# Nanobody contacts on ribosomal protein L14e

A protein surface that mixes charged side chains, nonpolar groups and loop backbone poses a chemical problem: a binder must displace water from it while compensating any polar groups it buries. Here the surface belonged to 50S ribosomal protein L14e, and the binder was a nanobody (VHH).

Target sequence: MPAFSVGRICVKKRGREKGLRCVIVDEIDENYVLVTGPKKLSGVRRRRVNVDHLAPTEKAVRIRRGASDQDVLAALTRANLTSFLSGLPETPKSQEGEVPGNPSK

Starting nanobody: QVQLQESGGGLVQAGGSLRLSCAASGYISRIYAMGWYRQAPGKEREFVAAINIGGITNYADSVKGRFTISRDNAKNTVYLQMNSLKPEDTAVYYCAATTVSRTIFDYWGQGTQVTVSS

In silico complex, binder last:
């Protein structure tokens, strides 16, 4: 999978959001992509970012080009990657037995 | 390379409040998230709350609504405001941190005792 393609999970290298993880949601041109955390998940705002300011990770999720933040969050949840995006440890699940399909357990 | 120092523990009556602090030093630019775990005598260490460098928080269900984690970016310090304390909150509280490249907490403080009397 190409390093800066739609669905790639990256780390911001510069600015106020340095160190935060995000998902590429659109390829704008050779130098710029659209990213989102989404903001409520990792703190990264949905905006254009120069690819030189991103470090790609080996993780990716399947999303459509231009996916909304809601769709990105849903895709991350299905892939069990919300903790990877937030950097927060997996918490004890309050309702593990009532919500099937949580593979982090 | 990252050092964590807790403070603010003590003895408090049920229904009271306490504020824990954890200051980070060393290679703090590597820290992605900080949080609190606790361990009562004879029990496993359990997650309490965590906050990442972007301000996103998560809480254990047992403390949600009573505890608030916050971060002072300028001081590389996180706080745990504990309200409506109960005897079952009695434990040693540990500050913990993870780096930008990981999702597990690799750095731990020495712990601070919190005792809630009935």
């Amino acid at each position: 999978m190409p390093a800066f393609s739609v669905g790639r999970i990256c780390v911001k290298k510069r600015g106020r959001e340095k160190g935060l993880r995000c998902v590429i949601v659109d390829e704008i041109d050779e130098n710029y992509v659209l990213v989102t955390g989404p903001k409520k998940l990792s703190g990264v705002r949905r905006r254009r970012v120069n690819v030189d300011h991103l470090a790609p990770t080996e993780k990716a999720v399947r999303i459509r080009r231009g996916a909304s933040d809601q769709d990105v969050l849903a895709a991350l949840t299905r892939a069990n990657l919300t903790s990877f995006l937030s950097g927060l440890p997996e918490t004890p699940k309050s309702q593990e037995g009532e919500v099937p399909g949580n593979p982090s357990k | 390379q990252v050092q964590l120092q807790e403070s603010g523990g003590g003895l408090v009556q049920a229904g009271g409040s306490l504020r824990l602090s954890c200051a980070a030093s060393g290679y703090i630019s590597r820290i992605y998230a900080m949080g609190w775990y606790r361990q009562a005598p004879g029990k496993e260490r359990e997650f309490v709350a965590a906050i990442n460098i972007g301000g996103i928080t998560n809480y254990a269900d047992s403390v949600k609504g009573r505890f608030t984690i916050s971060r002072d970016n300028a001081k590389n310090t996180v706080y745990l405001q504990m309200n409506s304390l109960k005897p079952e909150d009695t434990a040693v509280y540990y500050c913990a941190a993870t780096t930008v490249s990981r999702t597990i907490f690799d750095y731990w403080g020495q712990g601070t005792q919190v005792t809630v009397s009935s």

All structures were computed, and each outcome came from comparing predicted interfaces rather than from measurement. Numbering is sequential along each chain, not by an antibody scheme. Each round edited the baseline, the best nanobody so far.

## The CDRs and the target's Gly87–Pro89 loop

In round 1, the predicted binding call for N52S, N58A and T103K was a loss. Binder Asn52 in CDR2 had hydrogen-bonded to the backbone of target Ser86, while binder Asn58 and Thr103 had rested against target Leu88 and Phe84, respectively. The variant could not be placed reliably, so the cause remained open.

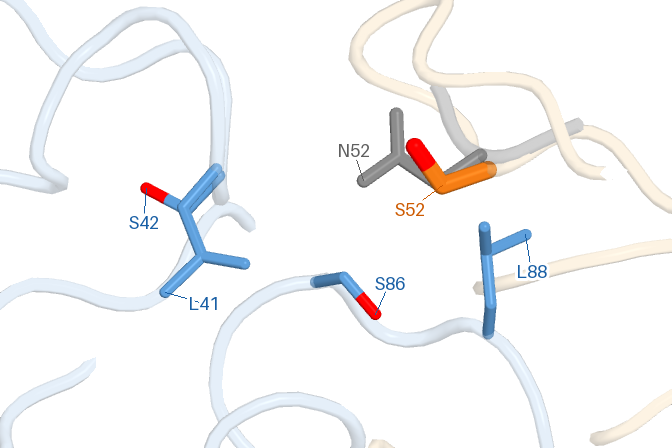
N52S is shown near target Ser42, Ser86 and Leu88, with the old side chain gray, the new one orange and target residues blue. Throughout, dashed lines are the polar contacts of just the one model drawn; the text goes by what most predictions agree on, which may be fewer bonds.

For A33S with N52S in round 2, the model suggested lower affinity. Binder Ala33 had only grazed target Gly87 and Leu88, and again no dependable pose emerged. Serine at binder position 52 may have been too short to replace the asparagine's hydrogen bond.

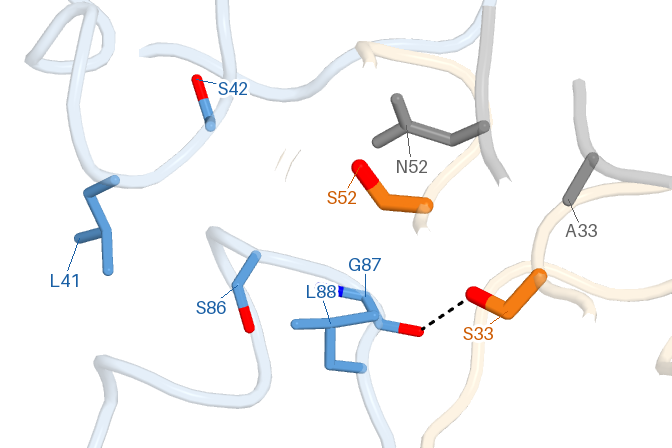
N52S and A33S are shown with target Ser86, Gly87 and Leu88.

Taken together, N58K and F105Y in round 3 appeared to favor predicted binding, and both were carried forward. Binder Lys58 kept the contact with target Leu88 and added a hydrogen bond to the Pro89 backbone, plausibly through its longer reach. Binder Tyr105 lay against target Pro89 as phenylalanine had. The pose shifted, and binder Thr103 left target Phe84.

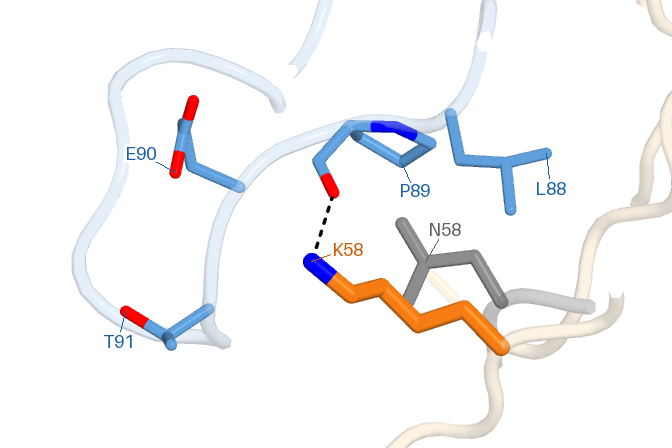
N58K is shown with target Leu88, Pro89, Glu90 and Thr91.

In round 4, the Y32N and K58N variant was predicted to perform worse than the baseline. Binder Tyr32 in CDR1 had spanned target Leu20, Arg21 and Leu85 through Gly87, bonding to the backbone of Arg21 and Leu85. No reliable pose remained, possibly because asparagine supplied neither the ring's nonpolar surface nor the lysine's reach.

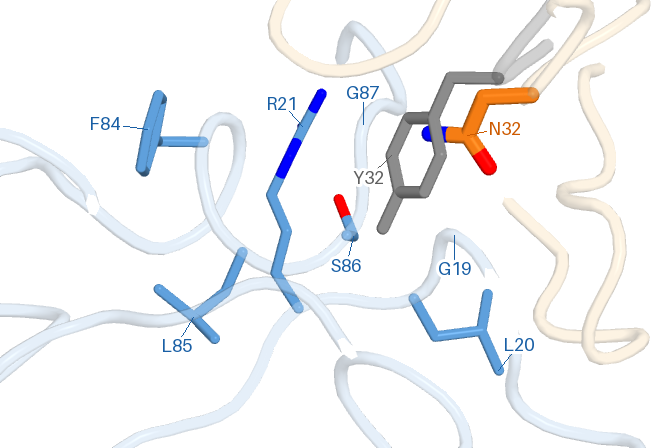
Y32N is shown with target Leu20, Arg21 and Leu85 through Gly87.

Benchmarked against the baseline, round 5's N52V, I56V and I104Q ranked far lower for predicted binding, with no trustworthy pose. Binder Asn52 had bonded to the backbone of target Ser42 and Ser86, which a valine side chain cannot do. Binder Ile56 had covered target Leu41 through Gly43 and Leu88, whereas binder Ile104 had lacked a steady partner.

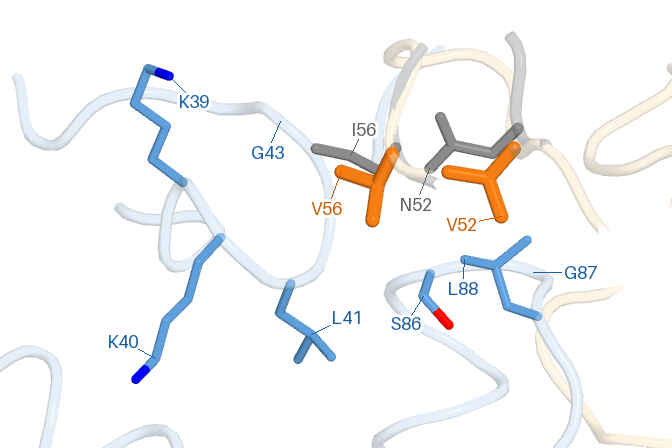
I56V and N52V are laid onto the earlier pose beside target Leu41, Gly43, Ser86 and Leu88.

## The target's Lys18–Arg21 segment and the neighboring loop

In round 6, Y32L, I53R and I104S were modelled as an affinity-enhancing change and entered the baseline. Binder Leu32 retained contact with target Leu20, Arg21 and Gly87 without tyrosine's hydrogen bonds. Binder Arg53 still lay against target Gly19 and Leu20 and also bonded to the Lys18 backbone, consistent with arginine's aliphatic stem and polar tip. Binder Ser104 made only marginal contact.

In the shifted pose, binder Thr98 met target Gly87, binder Val100 met target Gly19, and the backbone of binder Arg102 bonded to target Arg21. No single edit could be credited.

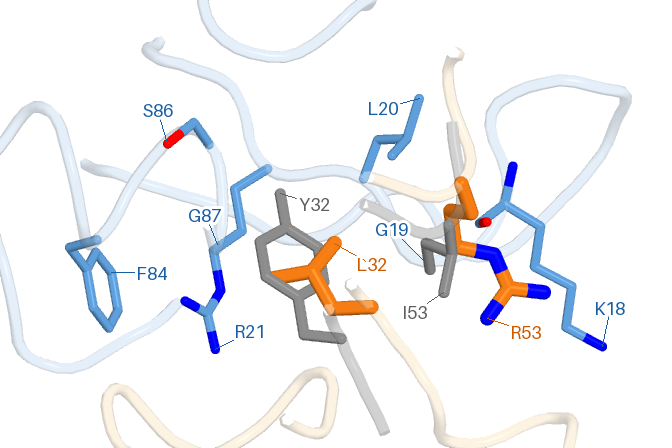
Y32L and I53R are shown with target Lys18 through Arg21 and Gly87.

The computed call for N52P with Y105F in round 7 was a large loss, and the variant had no reliable placement. Proline lacks the amide of binder Asn52 and constrains the backbone. Phenylalanine lacks the hydroxyl of binder Tyr105, a residue that by now bonded to the backbone of target Gly87. Either edit could have been costly.

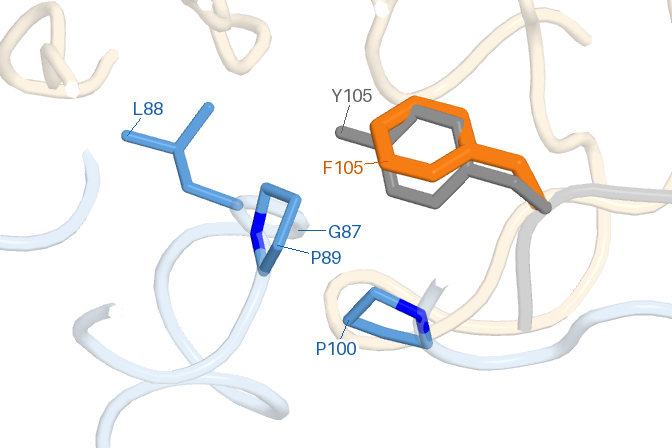
Y105F is laid onto the earlier pose beside target Gly87, Leu88 and Pro89.

The model suggested that T98L and T99I in round 8 left affinity higher than before, and both were kept. Binder Leu98 touched target Gly87 as threonine had, binder position 99 still only brushed target Arg21, and binder Ala33 lost its packing against target Gly87. These contacts did not explain the gain.

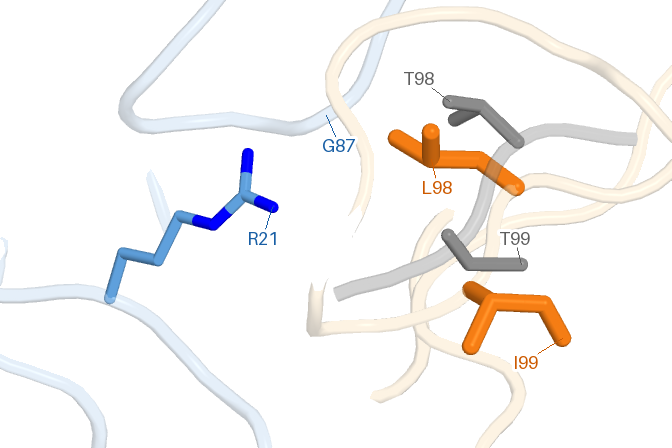
T98L and T99I are shown with target Arg21 and Gly87.

As a pair, T57S and V100S in round 9 appeared to disfavor predicted binding. Binder position 57 stayed peripheral, and binder Ser100 preserved both the contact with target Gly19 and the backbone bond to target Arg21. The cost may have been indirect, since binder Asn52 lost its bond to target Ser42 and binder Ile56 withdrew from target Ser42 and Gly43.

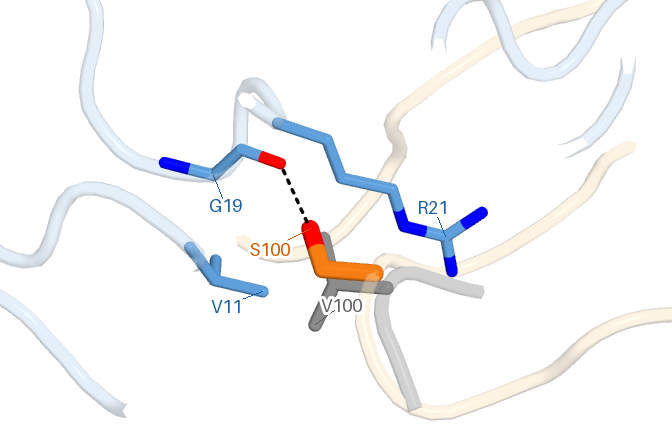
V100S is shown with target Val11, Gly19 and Arg21.

In round 10, the L32D, A50L and K58L variant was predicted to perform far worse than the baseline. It adopted a different pose, in which binder Asp32 formed a salt bridge with target Lys18 instead of covering Leu20 and Arg21. Binder Leu58 lay against target Ser42 and Ser86, without lysine's bond to Pro89, and binder Leu50 made little contact. The new charge pair evidently did not compensate for the lost arrangement.

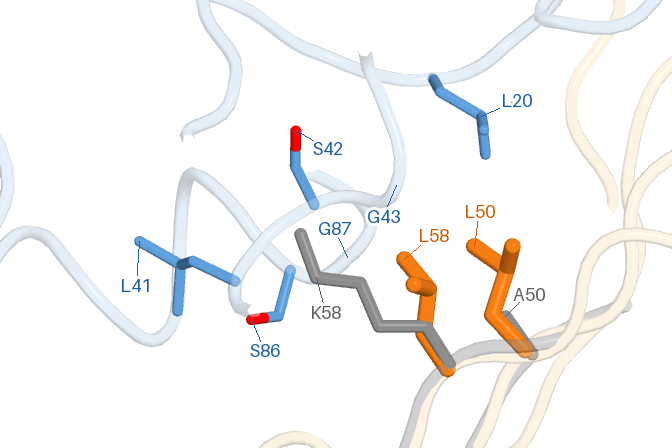
K58L and A50L are shown near target Leu20, Ser42 and Ser86, with the old binder laid onto the new pose.

Compared with the baseline, L32N with K58N in round 11 ranked lower for predicted binding. Binder Asn32 exchanged packing against target Leu20 and Arg21 for a bond to the Gly19 backbone. Binder Asn58 kept the bond to target Pro89 but no longer packed against Pro89 or Thr91. Hydrogen bonds thus seemed an inadequate substitute for side-chain packing.

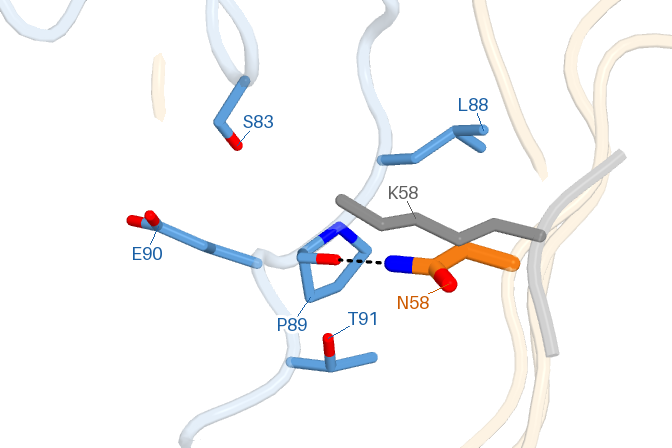
K58N is shown with target Leu88, Pro89 and Thr91.

## The CDR3 and CDR2 flanks

In round 12, V100K with R102I was modelled as a strongly affinity-reducing change. Both binder positions lost their backbone bonds to target Arg21: Lys100 found no steady partner, and Ile102 moved against target Phe84. The shifted pose gained some loop contacts but sacrificed packing against target Leu20, Leu41 and Ser42. A lysine near target Arg21 may have been electrostatically unfavorable.

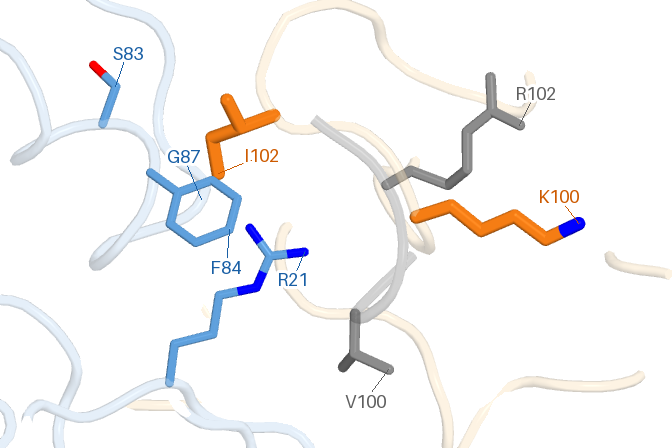
R102I and V100K are shown near target Arg21 and Phe84, with the old binder laid onto the new pose.

The predicted call for I56T and Y105R in round 13 was a large loss, without a dependable pose. Binder Ile56 had contacted target Lys40 through Gly43 and Leu88, and binder Tyr105 had engaged target Gly87 and Pro89. A smaller polar residue and a flexible cation probably suited these surfaces poorly, although their effects were not separated.

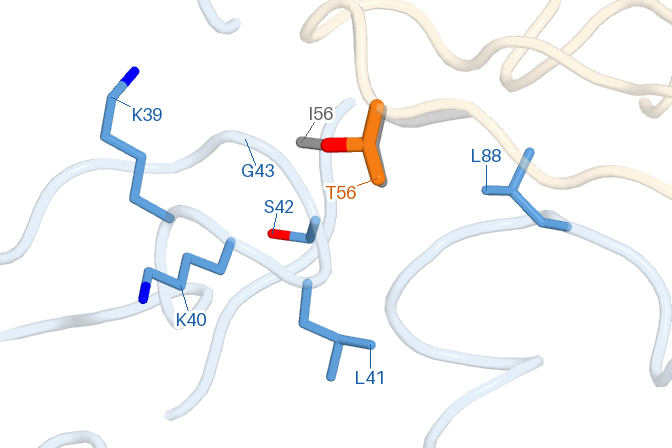
I56T is laid onto the earlier pose beside target Lys40 through Gly43 and Leu88.

For L98V with Y105F in round 14, the model suggested reduced affinity. The shorter binder Val98 scarcely reached target Gly87. Binder Phe105 stayed against target Pro89 but lost the bond to the Gly87 backbone, implicating the tyrosine hydroxyl. Both edits therefore loosened contact with the same glycine.

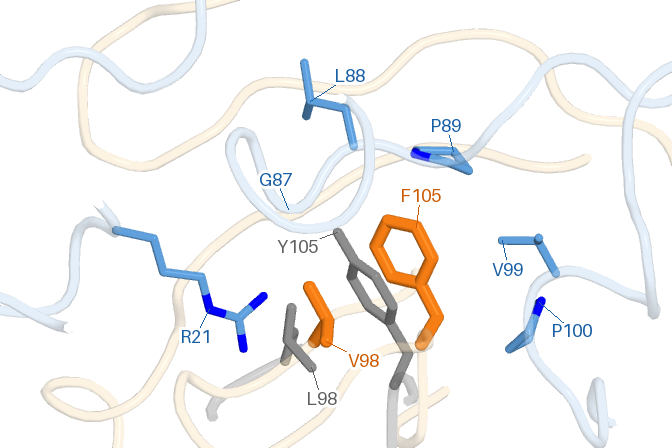
Y105F and L98V are shown with target Arg21, Gly87 and Pro89.

Taken together, T57I and R102Q in round 15 appeared binding-neutral in the prediction and were not kept. Binder position 57 still only skimmed target Leu88. Binder Gln102 retained the bond to target Arg21, which used the binder's backbone and so apparently did not require arginine.

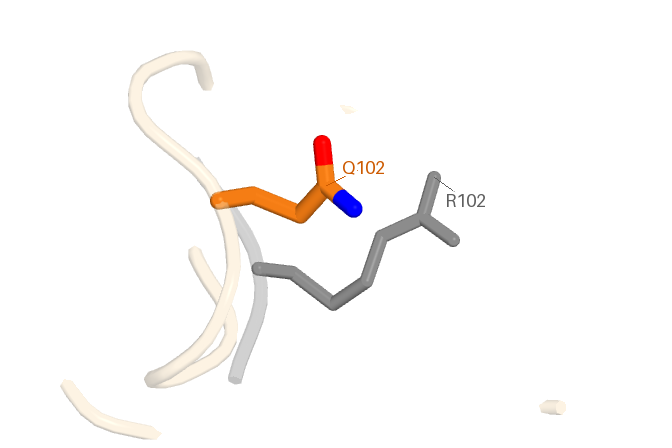
R102Q is shown with no target residue close enough to be drawn.

In round 16, the R53Y and Y105N variant was predicted to perform worse than the baseline. Binder Tyr53 lost the bond to the backbone of target Lys18 and only grazed its surroundings. Binder Asn105 made no steady contact, probably being too small to replace a ring against target Pro89.

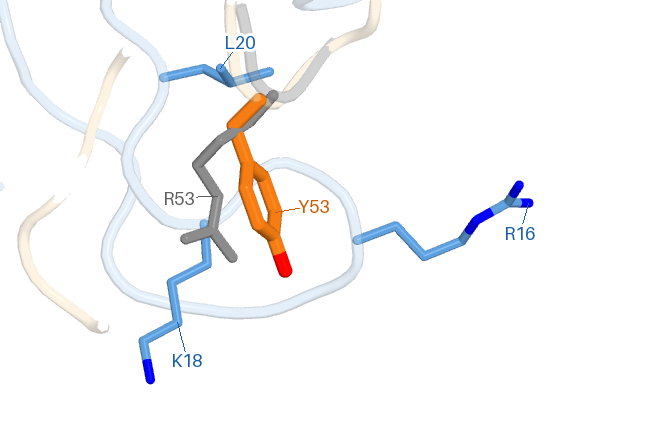
R53Y is shown with target Arg16, Lys18 and Leu20.

Set against the baseline, round 17's I56N, Y59W and V100S ranked lower for predicted binding. Binder Asn56 replaced broad packing with bonds to the backbone of target Lys40 and Leu41, while contacts at binder positions 59 and 100 were unchanged. Binder Asn52 switched a bond from target Ser42 to Leu41, and binder Lys58 lost target Pro89. The added polar contacts apparently did not repay these losses.

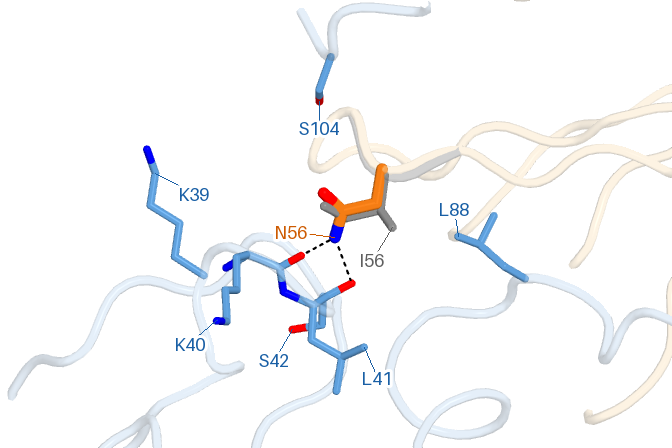
I56N is shown near target Lys40, Leu41 and Ser42, with the old binder laid onto the new pose.

In round 18, G54K with T103S was modelled as a strongly affinity-reducing change. Binder Lys54 reached target Leu20 and Gly43, but binder Asn52, Ile56 and Lys58 lost interactions with target Ser42, Gly43 and Pro89, respectively. Replacing glycine may have disturbed CDR2. Binder Ser103 also largely gave up target Phe84, which threonine had regained.

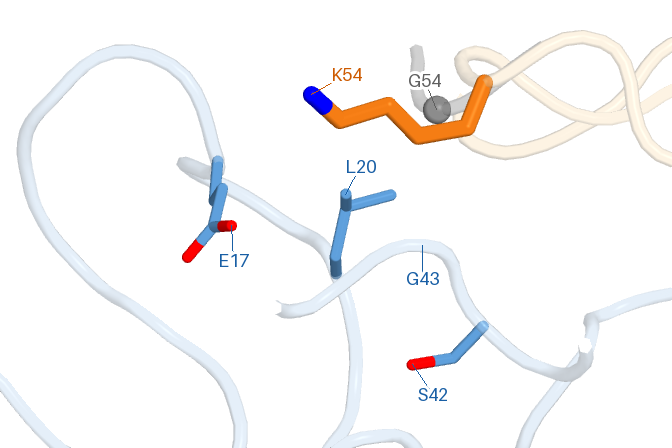
G54K is shown with target Leu20, Ser42 and Gly43.

The predicted call for S101F with R102G in round 19 was a gain, and both were kept. Binder Ser101 had only brushed target Arg21, whereas Phe101 settled against target Val11 and Ala55, plausibly burying nonpolar strand surface. Binder Gly102 preserved the backbone bond to target Arg21 and may have helped the loop accommodate the ring. Binder Arg53 regained target Gly19, while binder Thr103 left target Phe84.

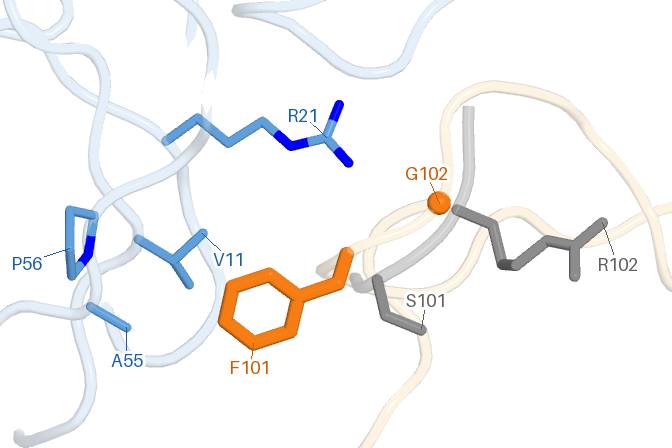
S101F and R102G are shown with target Val11, Arg21, Ala55 and Pro56.

## The assembled interface

The best design came from round 19 and ranked far above the start for predicted binding, with a confidently modelled interface. It carried Y32L, I53R, N58K, T98L, T99I, S101F, R102G, I104S and F105Y.

Final nanobody: QVQLQESGGGLVQAGGSLRLSCAASGYISRILAMGWYRQAPGKEREFVAAINRGGITKYADSVKGRFTISRDNAKNTVYLQMNSLKPEDTAVYYCAALIVFGTSYDYWGQGTQVTVSS

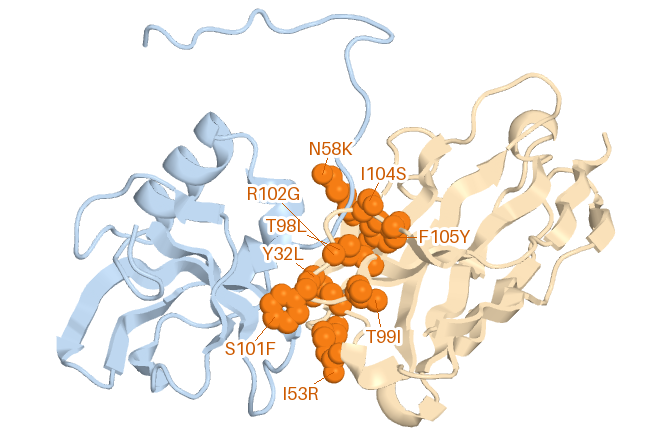
The final complex is shown with the target pale blue, the binder pale orange and side chains that differ from the start as orange spheres.

The predictions favored nonpolar packing combined with hydrogen bonds to the target's backbone. Because edits always came in groups, preferences at individual positions remained inferences.

For packing, the favored binder residues were Leu32 against target Leu20 and Arg21, Ile56 against target Lys40 through Gly43, and Leu98 against target Gly87. Binder Val100 and Phe101 together covered target Val11, Gly19 and Ala55, and the unedited framework Phe47 met target Pro89.

For hydrogen bonding, the predictions favored a compact amide at binder position 52 for target Ser42 and Ser86, long donors at binder positions 53 and 58 for target Lys18 and Pro89, and tyrosine at binder position 105 for target Gly87. Binder positions 100 and 102 held target Arg21 through their backbones, and position 102 did so as arginine, glutamine or glycine.

The predictions disfavored variants that replaced binder Asn52, Gly54, Lys58 or Tyr105, put small polar residues at positions 32 or 56, or put serine or lysine at position 100. New hydrogen bonds or salt bridges were best avoided when they came at the expense of established packing.